Scientist: The binder covers a patch of loops and neighbouring strands on the bacterial PqqA binding protein.

The target sequence is: MAALTTQTIVRLTPTYRLQWEPVQNAYVLLYPEGMVTLNATAGEILTRCDGMHRVAEIIADLQRLYPETDAATHLSADVLEFMEIARNEGWLRTV

The starting minibinder, our first template, is: DTAFERVLRRLVLSIEVVEIDGRPYVVFTFRNILDDGAGDEEPFASEYPLDSFLRFIAGMSDAELAEALESIYEESHARYRARLAAQ

Co-folded model of the target and the binder:
Amino acid sequence: MAALTTQTIVRLTPTYRLQWEPVQNAYVLLYPEGMVTLNATAGEILTRCDGMHRVAEIIADLQRLYPETDAATHLSADVLEFMEIARNEGWLRTV
Amino acid sequence: DTAFERVLRRLVLSIEVVEIDGRPYVVFTFRNILDDGAGDEEPFASEYPLDSFLRFIAGMSDAELAEALESIYEESHARYRARLAAQ
């Protein structure tokens, strides 16, 4: 399985749904067996994994959300690392 | 004839609500039919807590639901094949 790159297009696997849960003030990832509560950064990444955008485009959009910090220096690596973890969990697939 | 092409046809045998250990589950049972006749694969199944499954599908369009069910089939079939390969 090839590593994800900034040129890769990803989407949520269809057995997972991202949903905002107002009571929890958090994104949750629903699947047939249950759900997982996500931190805000994970939620913002996954809501952009729509099968229509390259990872580079997702990173660029996220930089608007987190403009302060040296995070711009590490954001690409952090997003790619998260996406690899999510793919290994079965949450994402490549297009 | 040595060049038989096997044709795999997917069938949904049942979608049932059953009680497992006092809790309701939805159970999908599938079978693939092979082109060479009665040499069908065994039925294979996936089961999910009913409340979790209903929450998962709530508000889906017909197209979303069809895609989710296809993924459920694919995951169920992959587990079945993995079980066979481990024998």

Colleague: The loops around the target's P14 and P32 meet mainly the binder's second and third helices. Every structure and binding effect here is a computed estimate, presumably reasonable but not measured.

Scientist: Take F to K at position 53 and I to S at position 57, in the binder's second helix. F53 shares a backbone hydrogen bond with the target's P32, and I57 grazes R17. Is this design predicted to bind more tightly than the template?

Colleague: No, far less tightly, and it has no reliable modelled placement. Losing two hydrophobic side chains may undermine the helix, though their effects can't be separated.

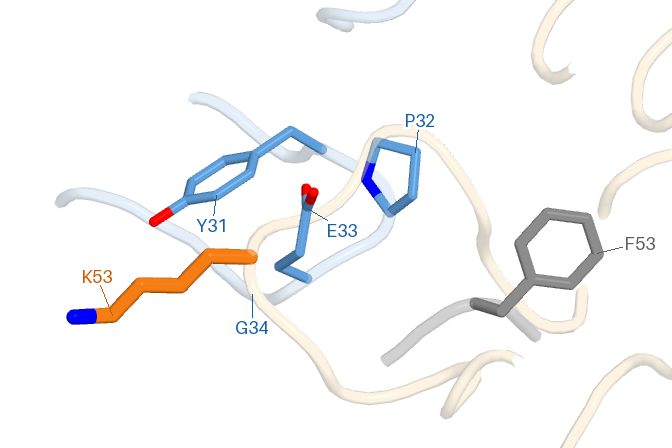
F to K at position 53, overlaid on the template's pose near target P32 and E33, with the old side chain gray, the new one orange and target residues blue. The close-ups each come from a single predicted structure, whose polar contacts are dashed; a bond that most other predictions lack is treated as absent in the text.

Scientist: In the third helix, E67 forms a salt bridge with the target's R11 and rests against P14. Would E to L at position 67 leave predicted binding unaffected?

Colleague: No, it would drop. Leucine keeps the P14 contact but has no charge to pair with R11, which probably explains the loss.

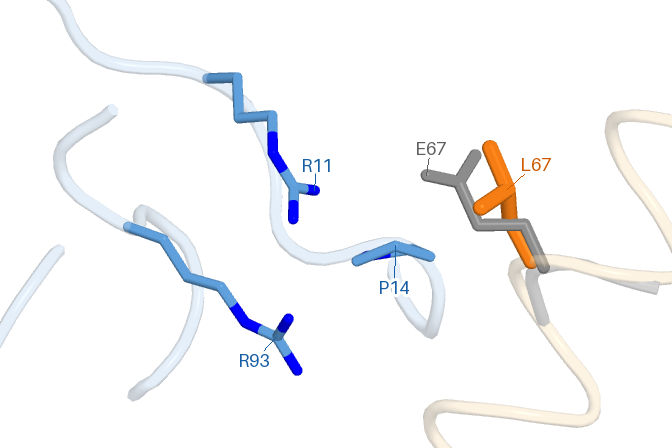
E to L at position 67, with target R11, P14 and R93.

Scientist: The binder's loop residue M60 lies against the target's R17. Does M to D at position 60 reduce predicted affinity?

Colleague: Yes, sharply, leaving no dependable pose. An acid near arginine sounds attractive, but short, charged aspartate is probably a poor substitute for methionine's flexible, nonpolar surface.

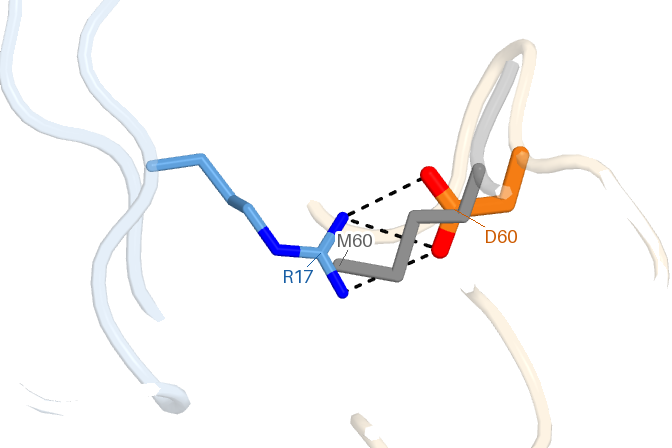
M to D at position 60, with target R17.

Scientist: Rank E to D at position 67 plus E to A at position 74 against the template. E67 pairs with the target's R11, while E74, on the same helix, only brushes R93.

Colleague: The template is predicted to bind more strongly. D67 still meets P14 but loses the salt bridge, and A74 makes no lasting contact. Aspartate may be too short, although either mutation could contribute.

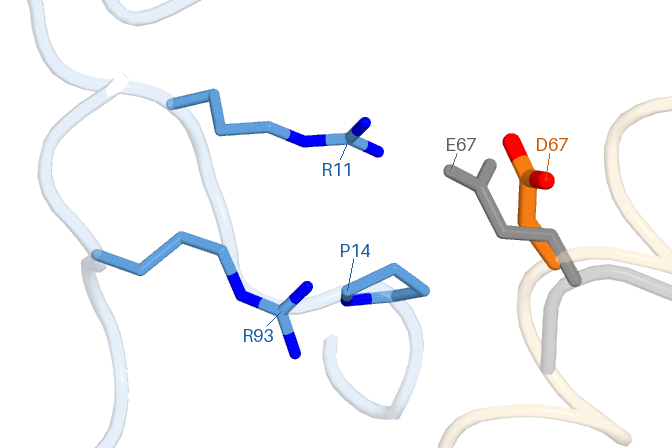
E to D at position 67, with target R11, P14 and R93.

Scientist: The binder's S52 touches the target's E33 and hydrogen bonds to its backbone. Does S to Y at position 52 give tighter modelled binding?

Colleague: No, weaker. Tyrosine lies against E33 and G34 but gives up the hydrogen bond. A bulky ring may fit this spot less well than serine.

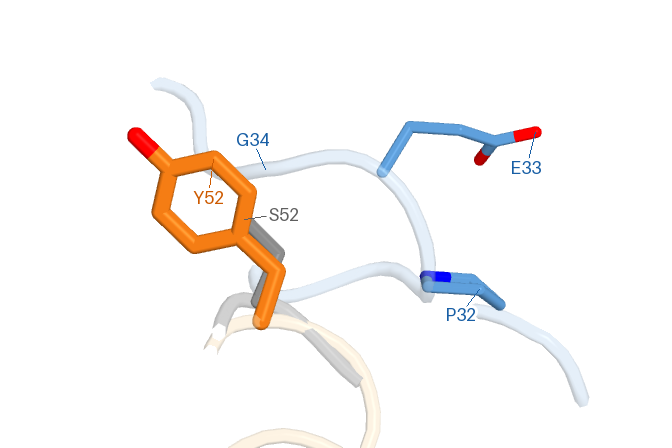
S to Y at position 52, with target P32, E33 and G34.

Scientist: Consider F to I at position 56 with E to R at position 75. F56 nestles among the target's T15, Y16, R17 and L30 through P32, while E75 hydrogen bonds to T15. Is predicted binding unaffected?

Colleague: No, it falls. I56 keeps a backbone hydrogen bond to R17 but packs only against L30 through P32. R75 bonds to Y16, touches P32 and pairs with E33, and the binder's R55 and R79 gain salt bridges. However, its S52 and F53 lose their hydrogen bonds. The new charge pairs apparently can't compensate for the disturbed fit.

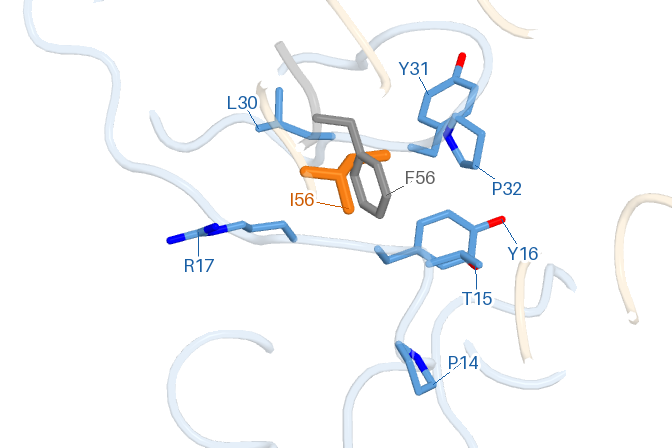
F to I at position 56, with target T15, Y16, R17, L30, Y31 and P32.

Scientist: Y48, on the binder's third strand, covers the target's P32 and E33, and E67 pairs with R11. Does Y to W at position 48, with E to D at position 67, reduce predicted affinity?

Colleague: Yes, greatly, and no convincing complex emerges. The earlier design with D67 retained a pose, so tryptophan's bulk is a suspect, but it isn't tested alone.

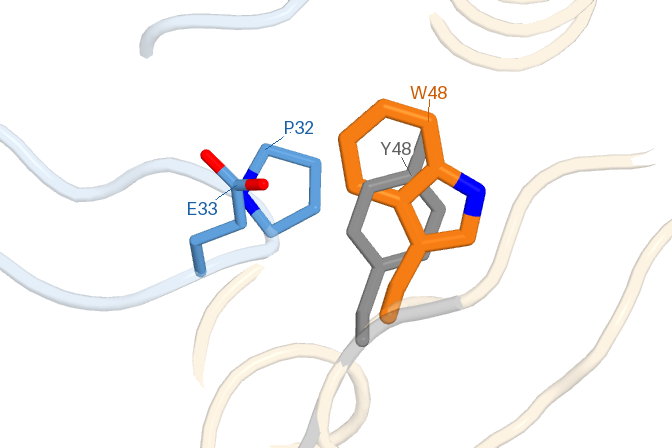
Y to W at position 48, with target P32 and E33.

Scientist: The binder's I57 only skims the target's R17. How does I to Y at position 57 rank against the template?

Colleague: The template is far stronger in the prediction, and the variant's placement is uncertain. So slight a contact doesn't explain that; isoleucine may instead support the binder's own fold.

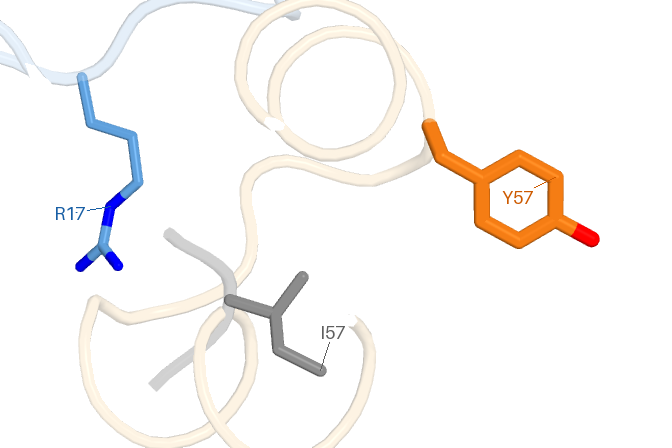
I to Y at position 57, overlaid on the template's pose beside target R17.

Scientist: P49, in the binder's third strand, lightly touches the target's P32 and E33. Is P to S at position 49 expected to bind more tightly?

Colleague: Yes, much more tightly, and this becomes the template. Serine itself only grazes P32. Elsewhere, the binder's I72 settles against T15 and its R79 pairs with E33, while S52 loses its hydrogen bond. The benefit seems indirect, perhaps from a shift in how the binder sits.

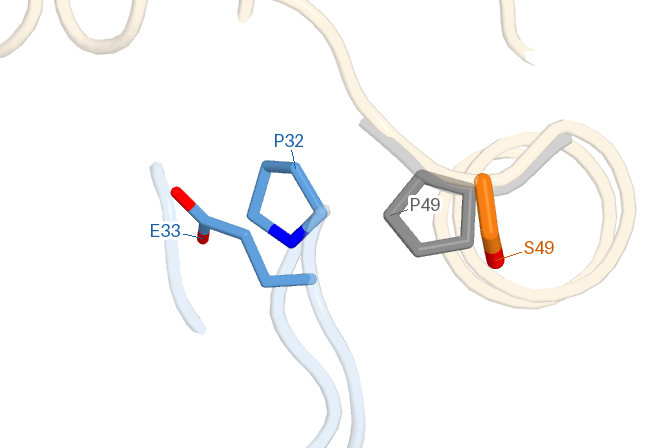
P to S at position 49, with target P32 and E33.

Scientist: A68, in the third helix, just reaches the target's P14 and T15. Would A to R at position 68 leave computed binding unchanged?

Colleague: No, it would fall steeply, with no trustworthy pose. There may be too little room for arginine where this helix approaches the target's loop.

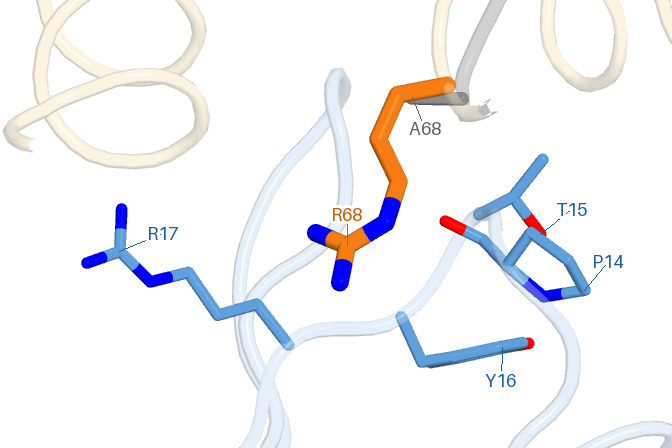
A to R at position 68, with target P14, T15, Y16 and R17.

Scientist: Take S to P at position 49 with E to R at position 64. S49 grazes the target's P32, and E64, in the third helix, has no steady partner. Does predicted affinity decrease?

Colleague: No, it rises, and both mutations enter the template. The restored proline touches E33, and the binder's R79 loses its salt bridge. R64 lies against P14 and hydrogen bonds to the backbone of P14 and Y16, plausibly because arginine can reach and donate to carbonyls. It is now the only difference from the start, so it earns the credit for the gain over that design.

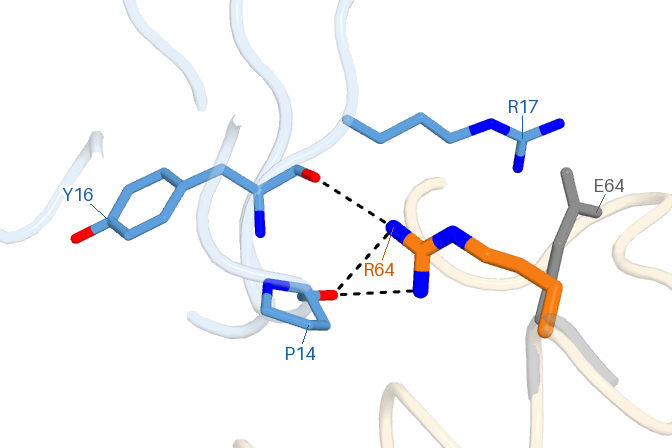
E to R at position 64, with target P14, Y16 and R17.

Scientist: The binder's R55 leans on the target's L30. Rank R to W at position 55 against the template.

Colleague: Their predicted binding looks about equivalent, so the template stays. Tryptophan touches E21, L30 and M35, but the binder's M60 loses contact with R17. Those changes may cancel.

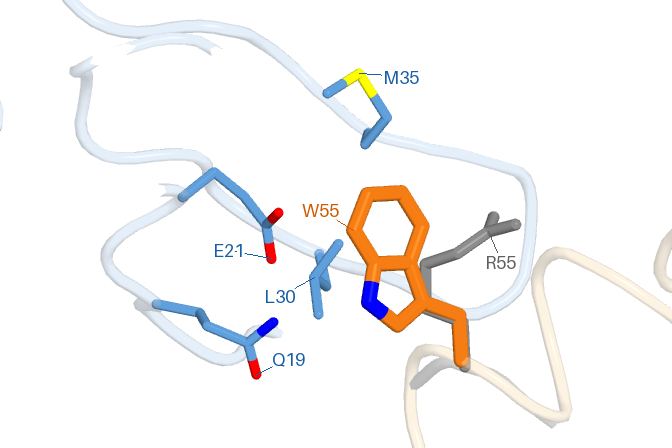
R to W at position 55, with target E21, L30 and M35.

Scientist: In this template, F53 both sits against the target's P32 and shares a backbone hydrogen bond with it. Does F to T at position 53 tighten predicted binding?

Colleague: No, it weakens it greatly. Threonine keeps that bond, and both it and the binder's S52 add hydrogen bonds to P32's backbone. Yet the ring's packing disappears, as does M60's contact with R17. Nonpolar bulk seems more valuable here than extra hydrogen bonds.

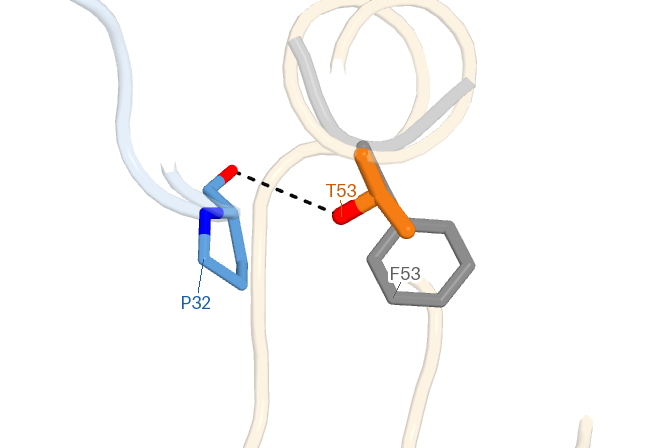
F to T at position 53, with target P32.

Scientist: Consider I to W at position 72 and E to W at position 75. I72 touches the target's T15 and P32, and E75 hydrogen bonds to T15. Is modelled binding unaffected?

Colleague: No, it drops a long way. Both tryptophans contact T15 and P32, W75 also reaches E33, and the binder's R55 and S71 gain polar contacts. But position 75 loses its hydrogen bond, F53 loses its backbone bond, and F56 parts from P32. Together, the large rings may wedge the second helix away.

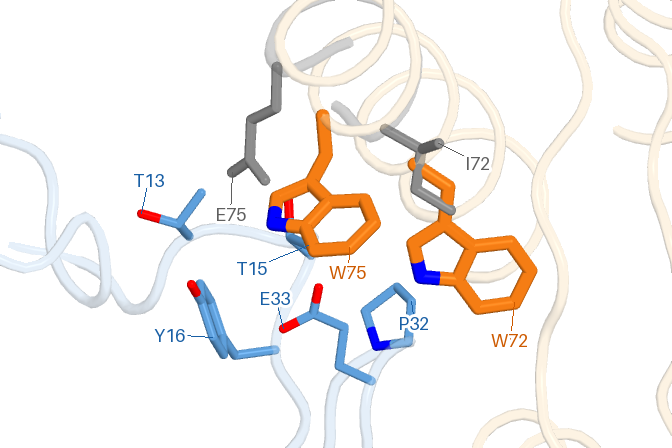
I to W at position 72 and E to W at position 75, with target T15, P32 and E33.

Scientist: Y48 covers the target's P32 and E33, and the backbone of the binder's loop residue A58 hydrogen bonds to R17. Does Y to F at position 48, with A to E at position 58, reduce expected affinity?

Colleague: No, it stays about level, and the template is kept. Both positions retain their contacts, and the binder's R55 gains a salt bridge with E21. Tyrosine's hydroxyl seems dispensable, and glutamate can offer the same backbone bond as alanine.

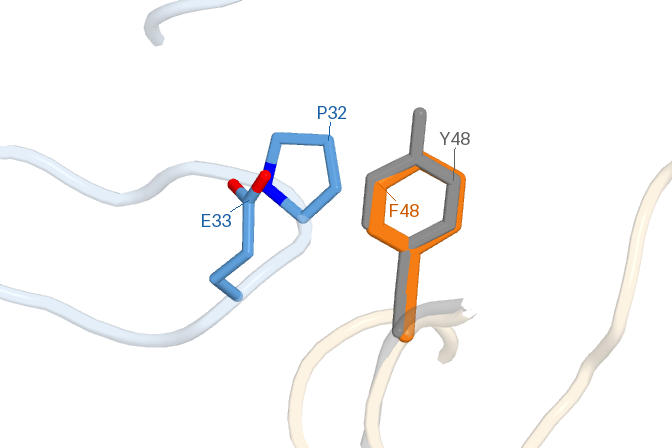
Y to F at position 48, with target P32 and E33.

Scientist: E67 still pairs with the target's R11 and touches P14. How does E to I at position 67 rank against the template?

Colleague: The template is predicted to be far stronger, and the variant finds no secure placement. Isoleucine can't form the salt bridge, and its branching near the backbone may also suit the helix poorly.

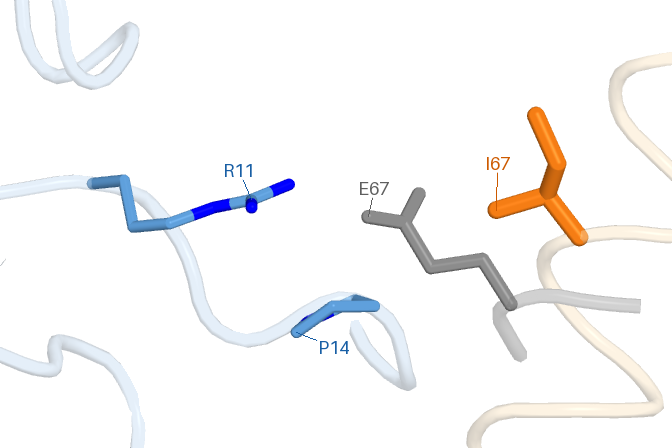
E to I at position 67, with target R11 and P14.

Scientist: A58 holds the target's R17 through its backbone. Is A to P at position 58 predicted to bind more tightly?

Colleague: No, far less tightly, without a credible pose. Proline restricts the backbone and lacks an amide hydrogen, so it may distort the loop that presents this bond.

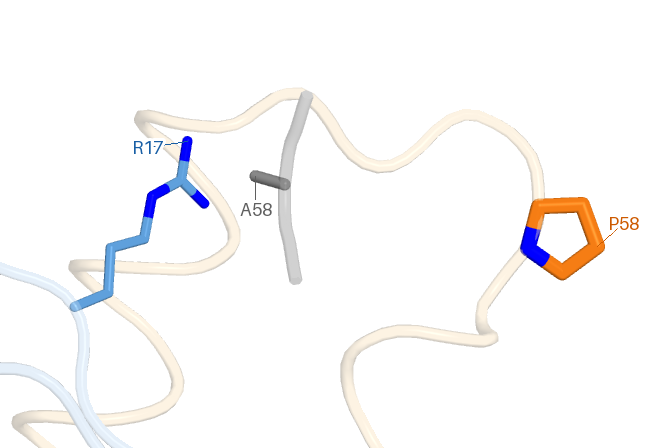
A to P at position 58, overlaid on the template's pose beside target R17.

Scientist: Take Y to N at position 48 with R to Y at position 64. Y48 covers the target's P32 and E33, while R64 bonds to the backbone of P14 and Y16. Would predicted binding hold steady?

Colleague: No, it would plunge, leaving the arrangement unresolved. One mutation removes an aromatic ring and the other removes arginine's hydrogen bond donors, so either could be responsible.

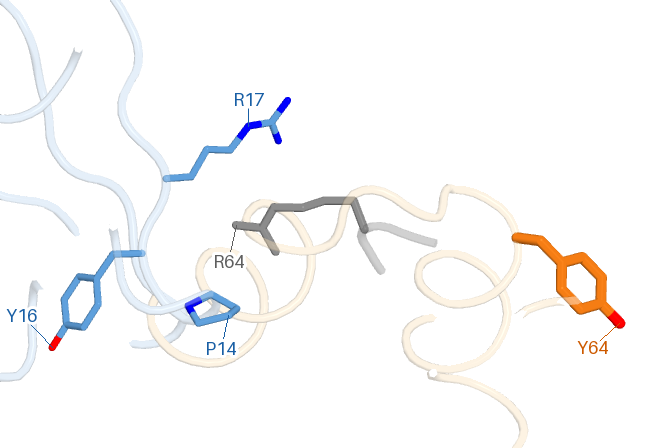
R to Y at position 64, overlaid on the template's pose near target P14, Y16 and R17.

Scientist: Consider R to E at position 64 with E to A at position 67. R64 holds the target's loop backbone, and E67 pairs with R11. Does this reduce computed affinity?

Colleague: Yes, severely. E64 has no stable partner, A67 keeps only the P14 contact, and the binder's P49 and I72 lose their packing. Removing both polar anchors probably loosens the wider interface.

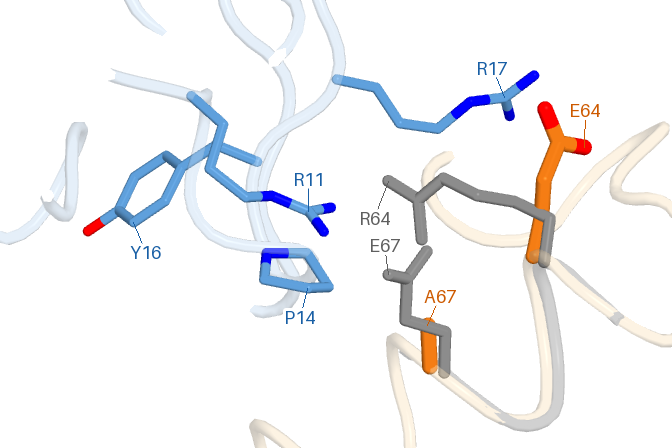
R to E at position 64 and E to A at position 67, with target R11, P14 and Y16.

Scientist: Which design is best overall?

Colleague: The one whose only net mutation is E to R at position 64. It is predicted to bind far better than the start, with a confidently modelled interface.

Its sequence is: DTAFERVLRRLVLSIEVVEIDGRPYVVFTFRNILDDGAGDEEPFASEYPLDSFLRFIAGMSDARLAEALESIYEESHARYRARLAAQ

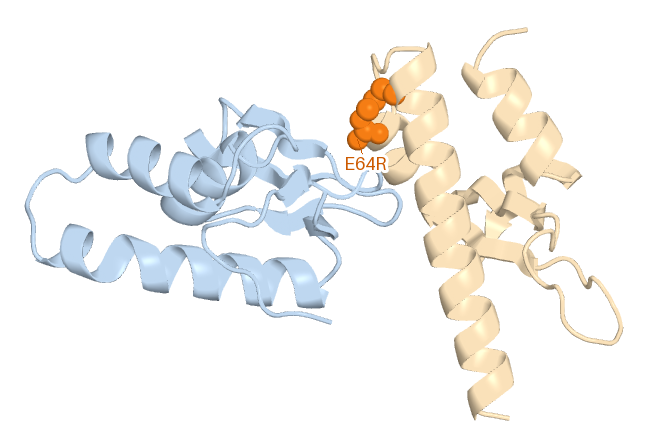
The final complex, with the target pale blue, the binder pale orange and the side chain from E to R at position 64 as orange spheres.

Scientist: What does this target want from a binder?

Colleague: The predictions favor nonpolar packing around the target's P32 and R17, flanked by precise polar contacts. On the binder, that means an aromatic Y or F at 48, F53, the central F56, and M60. They favor arginine at 64 for the backbone of the target's P14 and Y16, and glutamate at 67 for its R11. The binder's I72 and E75 also meet T15, though neither is tested alone.

They favor keeping I57 and small residues at 52 and 68, while 55 tolerates tryptophan. Avoid proline at 58, aspartate at 60 and paired tryptophans at 72 and 75. Extra contacts bring little predicted benefit when they displace the central packing.